# A nanobody against a RelE/ParE family toxin

Our target is a type II toxin-antitoxin system RelE/ParE family toxin from Burkholderiales, or possibly one domain of it: MHTSGPHITTLKRLPRFERDYKSLSSKLQQAVAAAVADLMKHPIPNSRRLHSLRGHRNPKIFTIDVMSNHAYKISFEIDGETAILRRVATHKHIDDAP

We start from this 122-residue nanobody: EVQLQASGGGFVQPGGSLRLSCAASGATFSFYAMGWFRQAPGKEREFVSAIGPGGGGTHYYADSVKGRFTISRDNSKNTVYLQMNSLRAEDTATYYCAWGFVVLFPRIVDYWGQGTQVTVSS

Predicted complex (target, then binder):
């Protein structure tokens, strides 16, 4: 069945996410907003490459891609149907400090 | 805190047009999405249209309004607009302006404006 995976119906944003987001170019801000809109779909489109980060279990941390070139990611936690947005940064920065 | 002032509703015959406006005050307007939802009596509030942040943000439309409604924003005036053409009786509802990071579902809207009534009737 193609409906497996998280079903996100609510969003929260950490202050760090807000700070990251506001520092991005207008074009990247548009891409981030589109990625978060896709996060609200069920299922989340495969092109966003949803996965959990290894070594992060309390809390579990997930990522999705912002752009098709995979240069930027959004990290987030899931609490029930709520996605708690943590950071938006380059792939390397997310891997180092999600 | 964001405050939203919606206007532009009214009475119109089928096939007519109306333009809704929603002026925002408070936080930085261009960093956030804005949109429109509507609610007819006895029905749940439903998504109509949204426009993403920035000066070229993505435009979203419910299937029922695609091709008839156009959303736009003027960041210098902190205002979002909904041009509604080819109006039908089923478009009759109270229309609510919405503001937030992503305004695709009612539960994730950060701030709502007051409703403005749109009535389409012969």

The site combines a helical surface of the toxin, including Phe17, Tyr21, Gln30, Ala33, Val36 and Met40, with a strand carrying Thr10, Leu11 and Arg13. All three binding loops of the nanobody, CDR1 to CDR3, reach it. Numbering is sequential along each chain and follows no antibody scheme.

Every structure and outcome here is computed, with the predicted interface judged in place of a measurement. We compare each mutant with the current lead, our best design at that point.

## CDR3 and the center of the site

We begin with V102I, and there is reason to expect that it makes binding neither stronger nor weaker. The binder's Val102 rests against the toxin's Val36 and Ala37, while isoleucine meets Ala33 and Val36. One small hydrophobic contact apparently replaces another, and we keep valine.

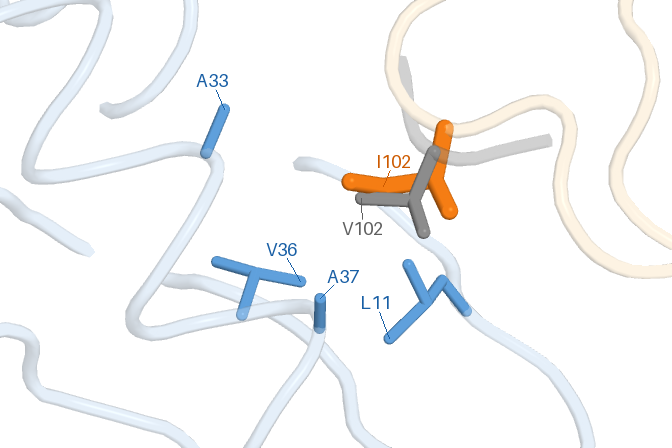
V102I is shown with the old side chain in gray, the new one in orange, and target residues Leu11, Ala33, Val36 and Ala37 in blue. In every panel, a dashed line is a polar contact in that particular model; only those that persist from model to model count as bonds in the text.

D110V, further along CDR3, is predicted to perform far worse than the current lead. The binder's Asp110 forms a salt bridge with the toxin's Arg13, and with valine the nanobody cannot be placed reliably. Valine has no charge to offer arginine, which suggests that this pair helps anchor the loop.

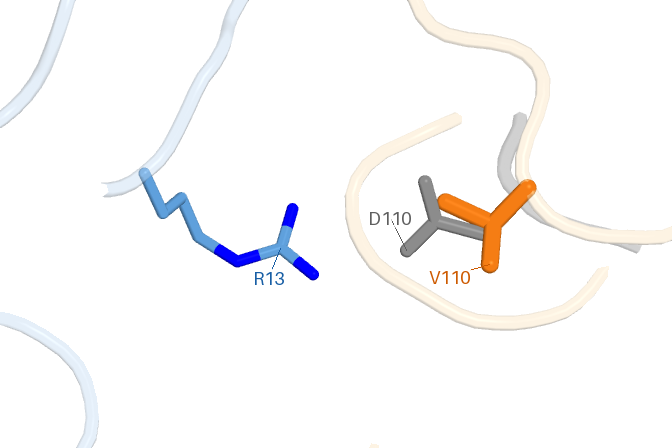
D110V is laid onto the earlier design's pose, beside target Arg13.

## The loops against the helices

It seems from the modelling that F31S+G55D binds more strongly than the current lead. In CDR1, Ser31 keeps the backbone hydrogen bond to the toxin's Tyr21 and trades phenylalanine's contact with Lys22 for a hydrogen bond to Gln29. In CDR2, Gly55 only grazes the toxin's Ser26 and Gln30, whereas Asp55 makes a backbone hydrogen bond with Gln30. Either new bond could contribute, and we carry both swaps forward.

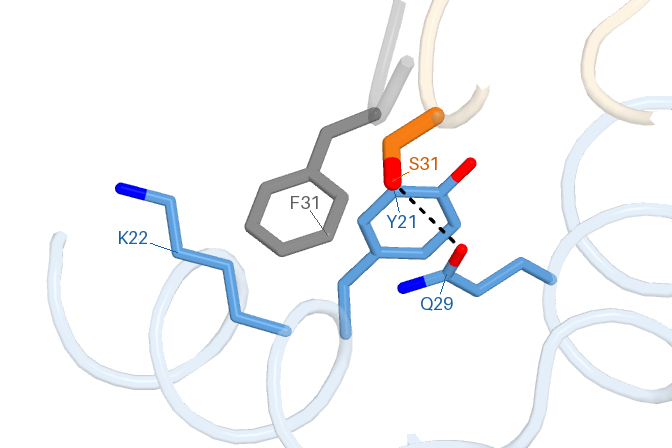
F31S is shown with target Tyr21, Lys22 and Gln29.

Back in CDR3, we can expect F101Q to make binding far weaker. The binder's Phe101 nestles among the toxin's Arg13, Phe17, Tyr21 and Val36, and the glutamine mutant yields no trustworthy complex. A polar amide is probably a poor match for this largely hydrophobic pocket.

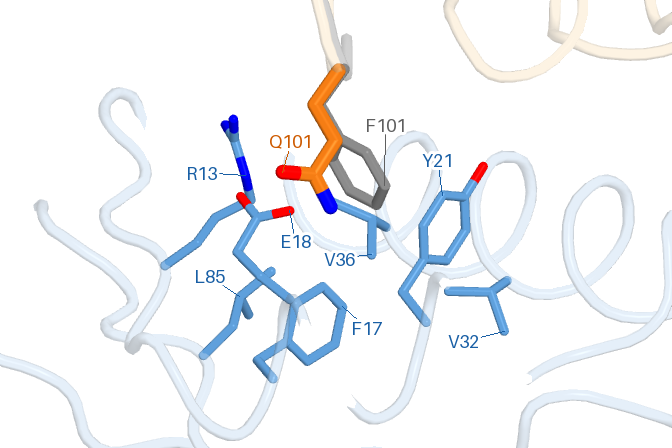
F101Q is overlaid on the earlier pose, among target Arg13, Phe17, Tyr21 and Val36.

F101K performs far worse than the current lead in the prediction. Again the ring's snug fit gives way to an uncertain placement. Lysine would presumably bury a positive charge, and close to the toxin's Arg13 at that.

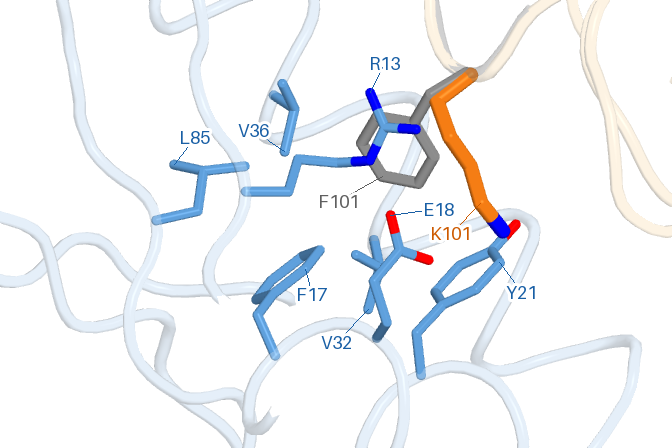
F101K is overlaid on the earlier pose, among target Arg13, Phe17, Tyr21 and Val36.

In CDR1, S31F+Y32K is modelled to bind less strongly than the current lead. Restoring Phe31 gives contacts with the toxin's Tyr21 and Lys22 but costs the hydrogen bond to Gln29. The binder's Tyr32, which here only brushes the toxin's Glu18 and Lys22, becomes a lysine near the positive Arg13. Repulsion and the missing bond may both matter, though contacts also shift in the other loops.

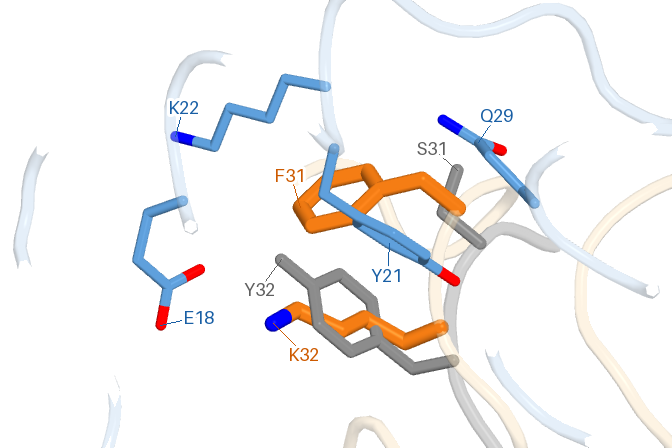
S31F+Y32K is shown with target Glu18, Tyr21, Lys22 and Gln29.

Take Y32F+P53W, and there is reason to expect much weaker binding. The binder's Tyr32 loses its hydroxyl, and Pro53 in CDR2, which sits against the toxin's Ala33, becomes a bulky tryptophan. Crowding is plausible, but no dependable structure emerges, and we cannot separate the swaps.

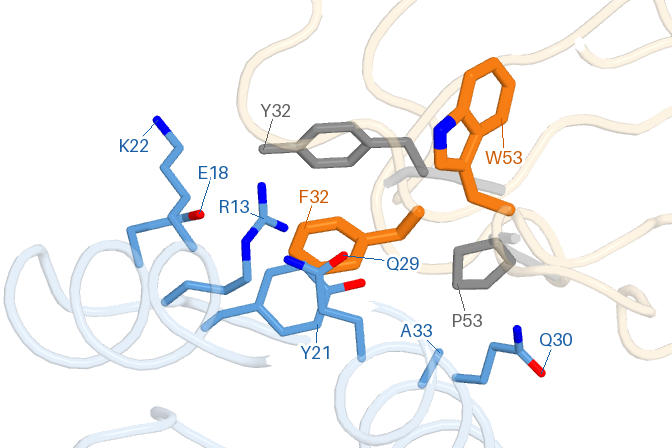
Y32F+P53W is laid onto the earlier pose, near target Glu18, Lys22, Gln30 and Ala33.

## The strand and the CDR2 flank

I108N, in CDR3, is predicted to perform better than the current lead. Isoleucine lies against the toxin's Thr10 and Met40, while asparagine makes only glancing contact with Thr9, Thr10, Leu11 and Met40. These contacts do not explain the gain, although an amide can suit the exposed backbone of a strand. Asn108 joins the lead.

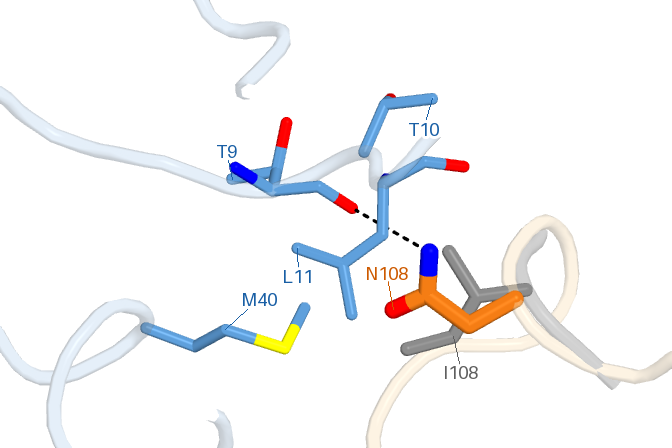
I108N is shown with target Thr9, Thr10, Leu11 and Met40.

The P53V mutant appears, by computation, to bind less strongly. Proline touches the toxin's Ala33; valine also reaches Gln29 and Gln30, with a backbone hydrogen bond to the latter. Elsewhere, the binder's Asn108 bonds to the backbone of the toxin's Leu11. More contacts need not mean a better design, and perhaps proline's rigidity helps shape CDR2.

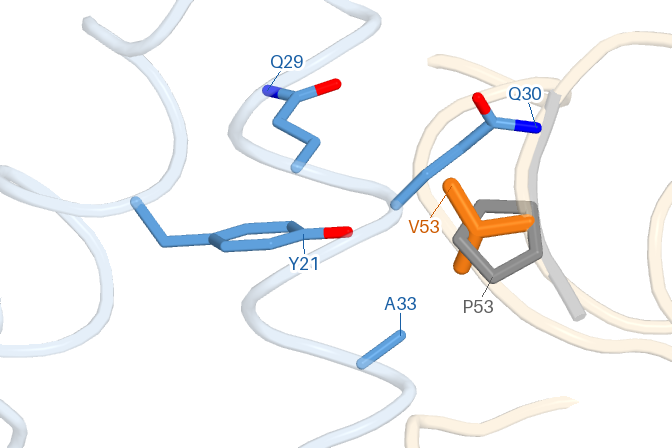
P53V is shown with target Tyr21, Gln29, Gln30 and Ala33.

We can expect D110R to weaken binding. The salt bridge to the toxin's Arg13 disappears, the new arginine finds no lasting partner, and the binder's Arg107 loses a hydrogen bond to the toxin's Thr10. As with valine here, the missing negative charge is the likely cause.

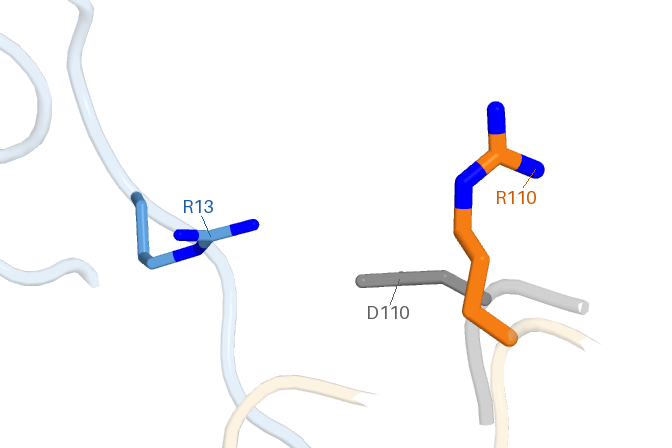
D110R is shown beside target Arg13.

T58I, in CDR2, performs on par with the current lead in the prediction. Both side chains merely skim the toxin's Ala34, so this position seems peripheral. A few hydrogen bonds involving backbone appear elsewhere without changing the verdict, and threonine stays.

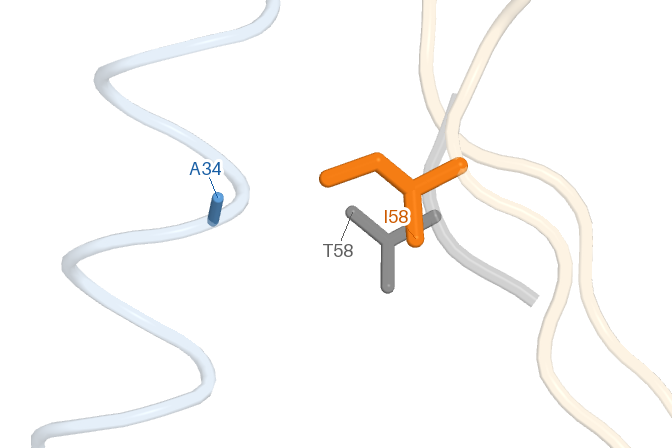
T58I is shown beside target Ala34.

## The pocket and its rim

For S31V+V102L, the modelling suggests weaker binding than the current lead's. The binder's Val31 retains the backbone bond to the toxin's Tyr21 but has no hydroxyl for Gln29. Its Leu102 still meets the toxin's Leu11 and Ala37 but exchanges Val36 for Met40. Either swap could be responsible, and contacts gained elsewhere do not compensate.

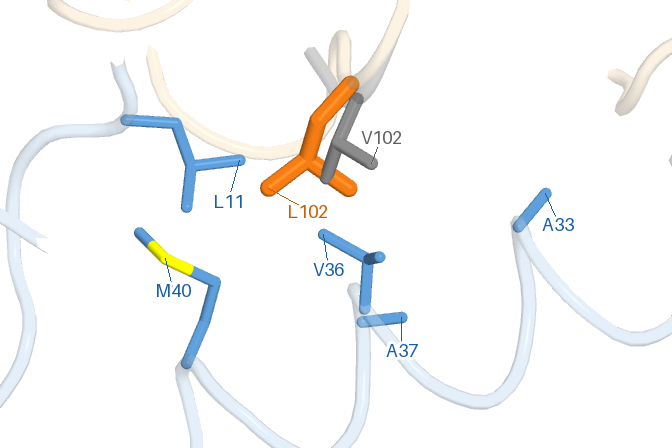
V102L is shown with target Leu11, Val36, Ala37 and Met40.

With F101L, there is reason to expect stronger binding. Leucine keeps the ring's contacts with the toxin's Arg13, Phe17, Tyr21 and Val36, and adds Ala33. The binder's Pro53 and Asp55 also gain backbone hydrogen bonds with the toxin's Gln30, and its Asn108 bonds to the toxin's backbone at Leu11. Unlike glutamine or lysine, leucine keeps the pocket hydrophobic, and its smaller, branched shape may let the loops settle better. We carry it forward.

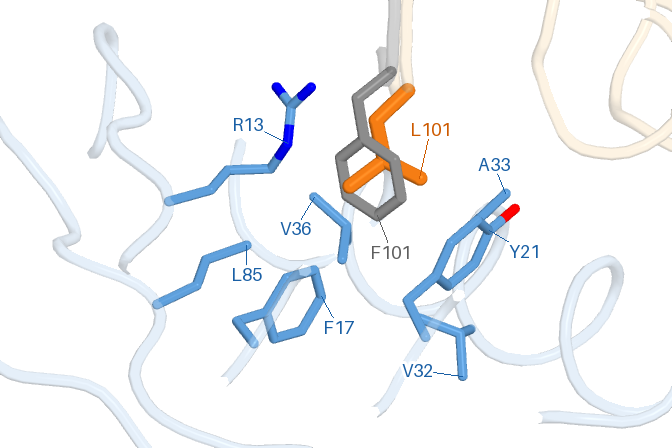
F101L is shown among target Arg13, Phe17, Tyr21, Ala33 and Val36.

Y32P is predicted to perform far worse than the current lead. In this lead, Tyr32 hydrogen-bonds to the toxin's Glu18 and leans on Tyr21, whereas proline holds no consistent contact. The binder's neighboring Ser31 loses its hydrogen bonds too, so proline probably distorts CDR1 as well as removing the ring.

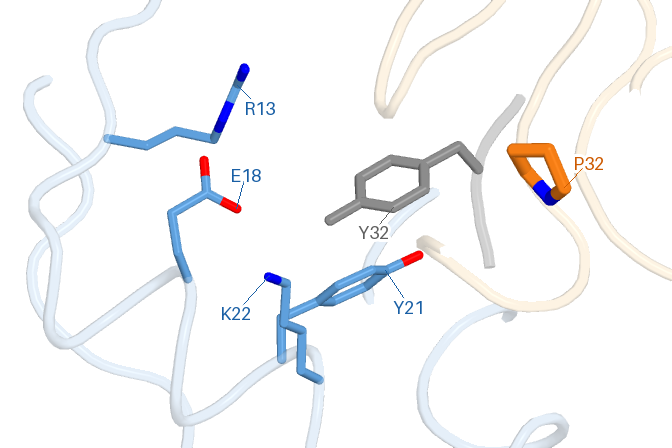
Y32P is shown with target Arg13, Glu18, Tyr21 and Lys22.

## The edge of the strand

N108S+D110R seems, in the modelling, to bind far less strongly. The lead's Asn108 now hydrogen-bonds to the toxin's backbone at Thr9 and Leu11, while its Asp110 pairs with the toxin's Arg13. With both swapped, no convincing complex emerges. D110R was already unfavorable in an earlier lead, and the shorter serine may loosen the same stretch further.

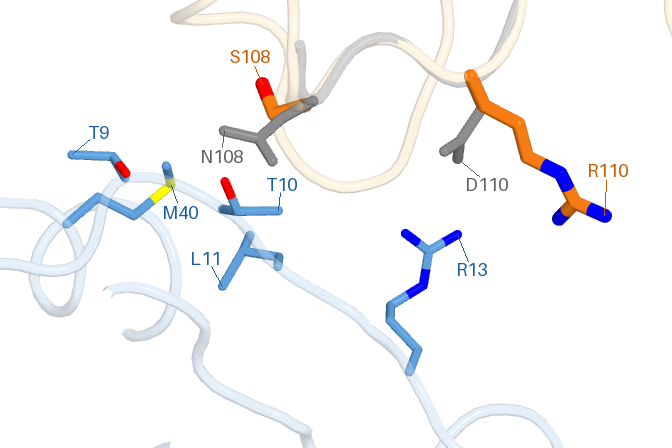
N108S+D110R is laid onto the earlier pose, near target Thr9, Thr10, Leu11 and Arg13.

G54D+N108M is expected to make binding far weaker. In CDR2, Gly54 hardly reaches the toxin's Ser26 and Gln30; aspartate presses against Gln30, and the binder's Asp55 loses its backbone bond there. The binder's Met108 lies against the toxin's Thr10, Leu11 and Met40 but lacks asparagine's bonds to the backbone. Both swaps appear to trade hydrogen bonds for packing, and we cannot divide the blame.

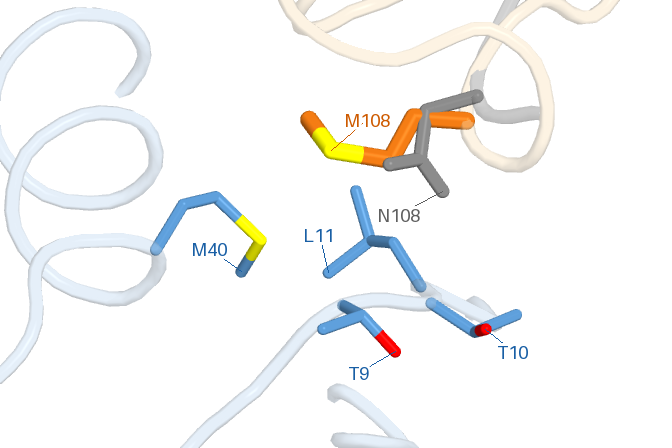
N108M is shown with target Thr9, Thr10, Leu11 and Met40.

## The whole interface

The best design in the series carries F31S+G55D+F101L+I108N: EVQLQASGGGFVQPGGSLRLSCAASGATFSSYAMGWFRQAPGKEREFVSAIGPGDGGTHYYADSVKGRFTISRDNSKNTVYLQMNSLRAEDTATYYCAWGLVVLFPRNVDYWGQGTQVTVSS

It is predicted to bind far better than the start, with moderate confidence in the modelled interface.

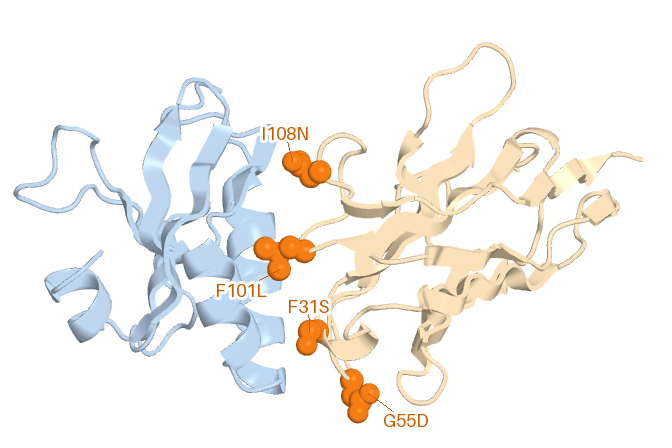
The final complex shows the target in pale blue, the binder in pale orange, and the side chains that differ from the start as orange spheres.

So what does this toxin want from a binder? At the center, the predictions favor moderately sized hydrophobic side chains: leucine at binder position 101, among the toxin's Phe17, Tyr21 and Val36, and valine or isoleucine at 102. The binder's Phe105, never varied, covers the toxin's Met40.

Along the strand, they favor polar partners: asparagine at binder position 108 for the toxin's backbone, and aspartate at 110 for its Arg13. On the helical rim, they favor the binder's Tyr32 and Pro53, together with Ser31 and Asp55, introduced as a pair, for hydrogen bonds to the toxin's Glu18, Tyr21, Gln29 and Gln30.

The predictions argue against polar or charged side chains at binder position 101, losing the acid at 110, proline at 32, and replacing the proline at 53. They also caution against buying extra packing with the hydrogen bonds that surround the pocket.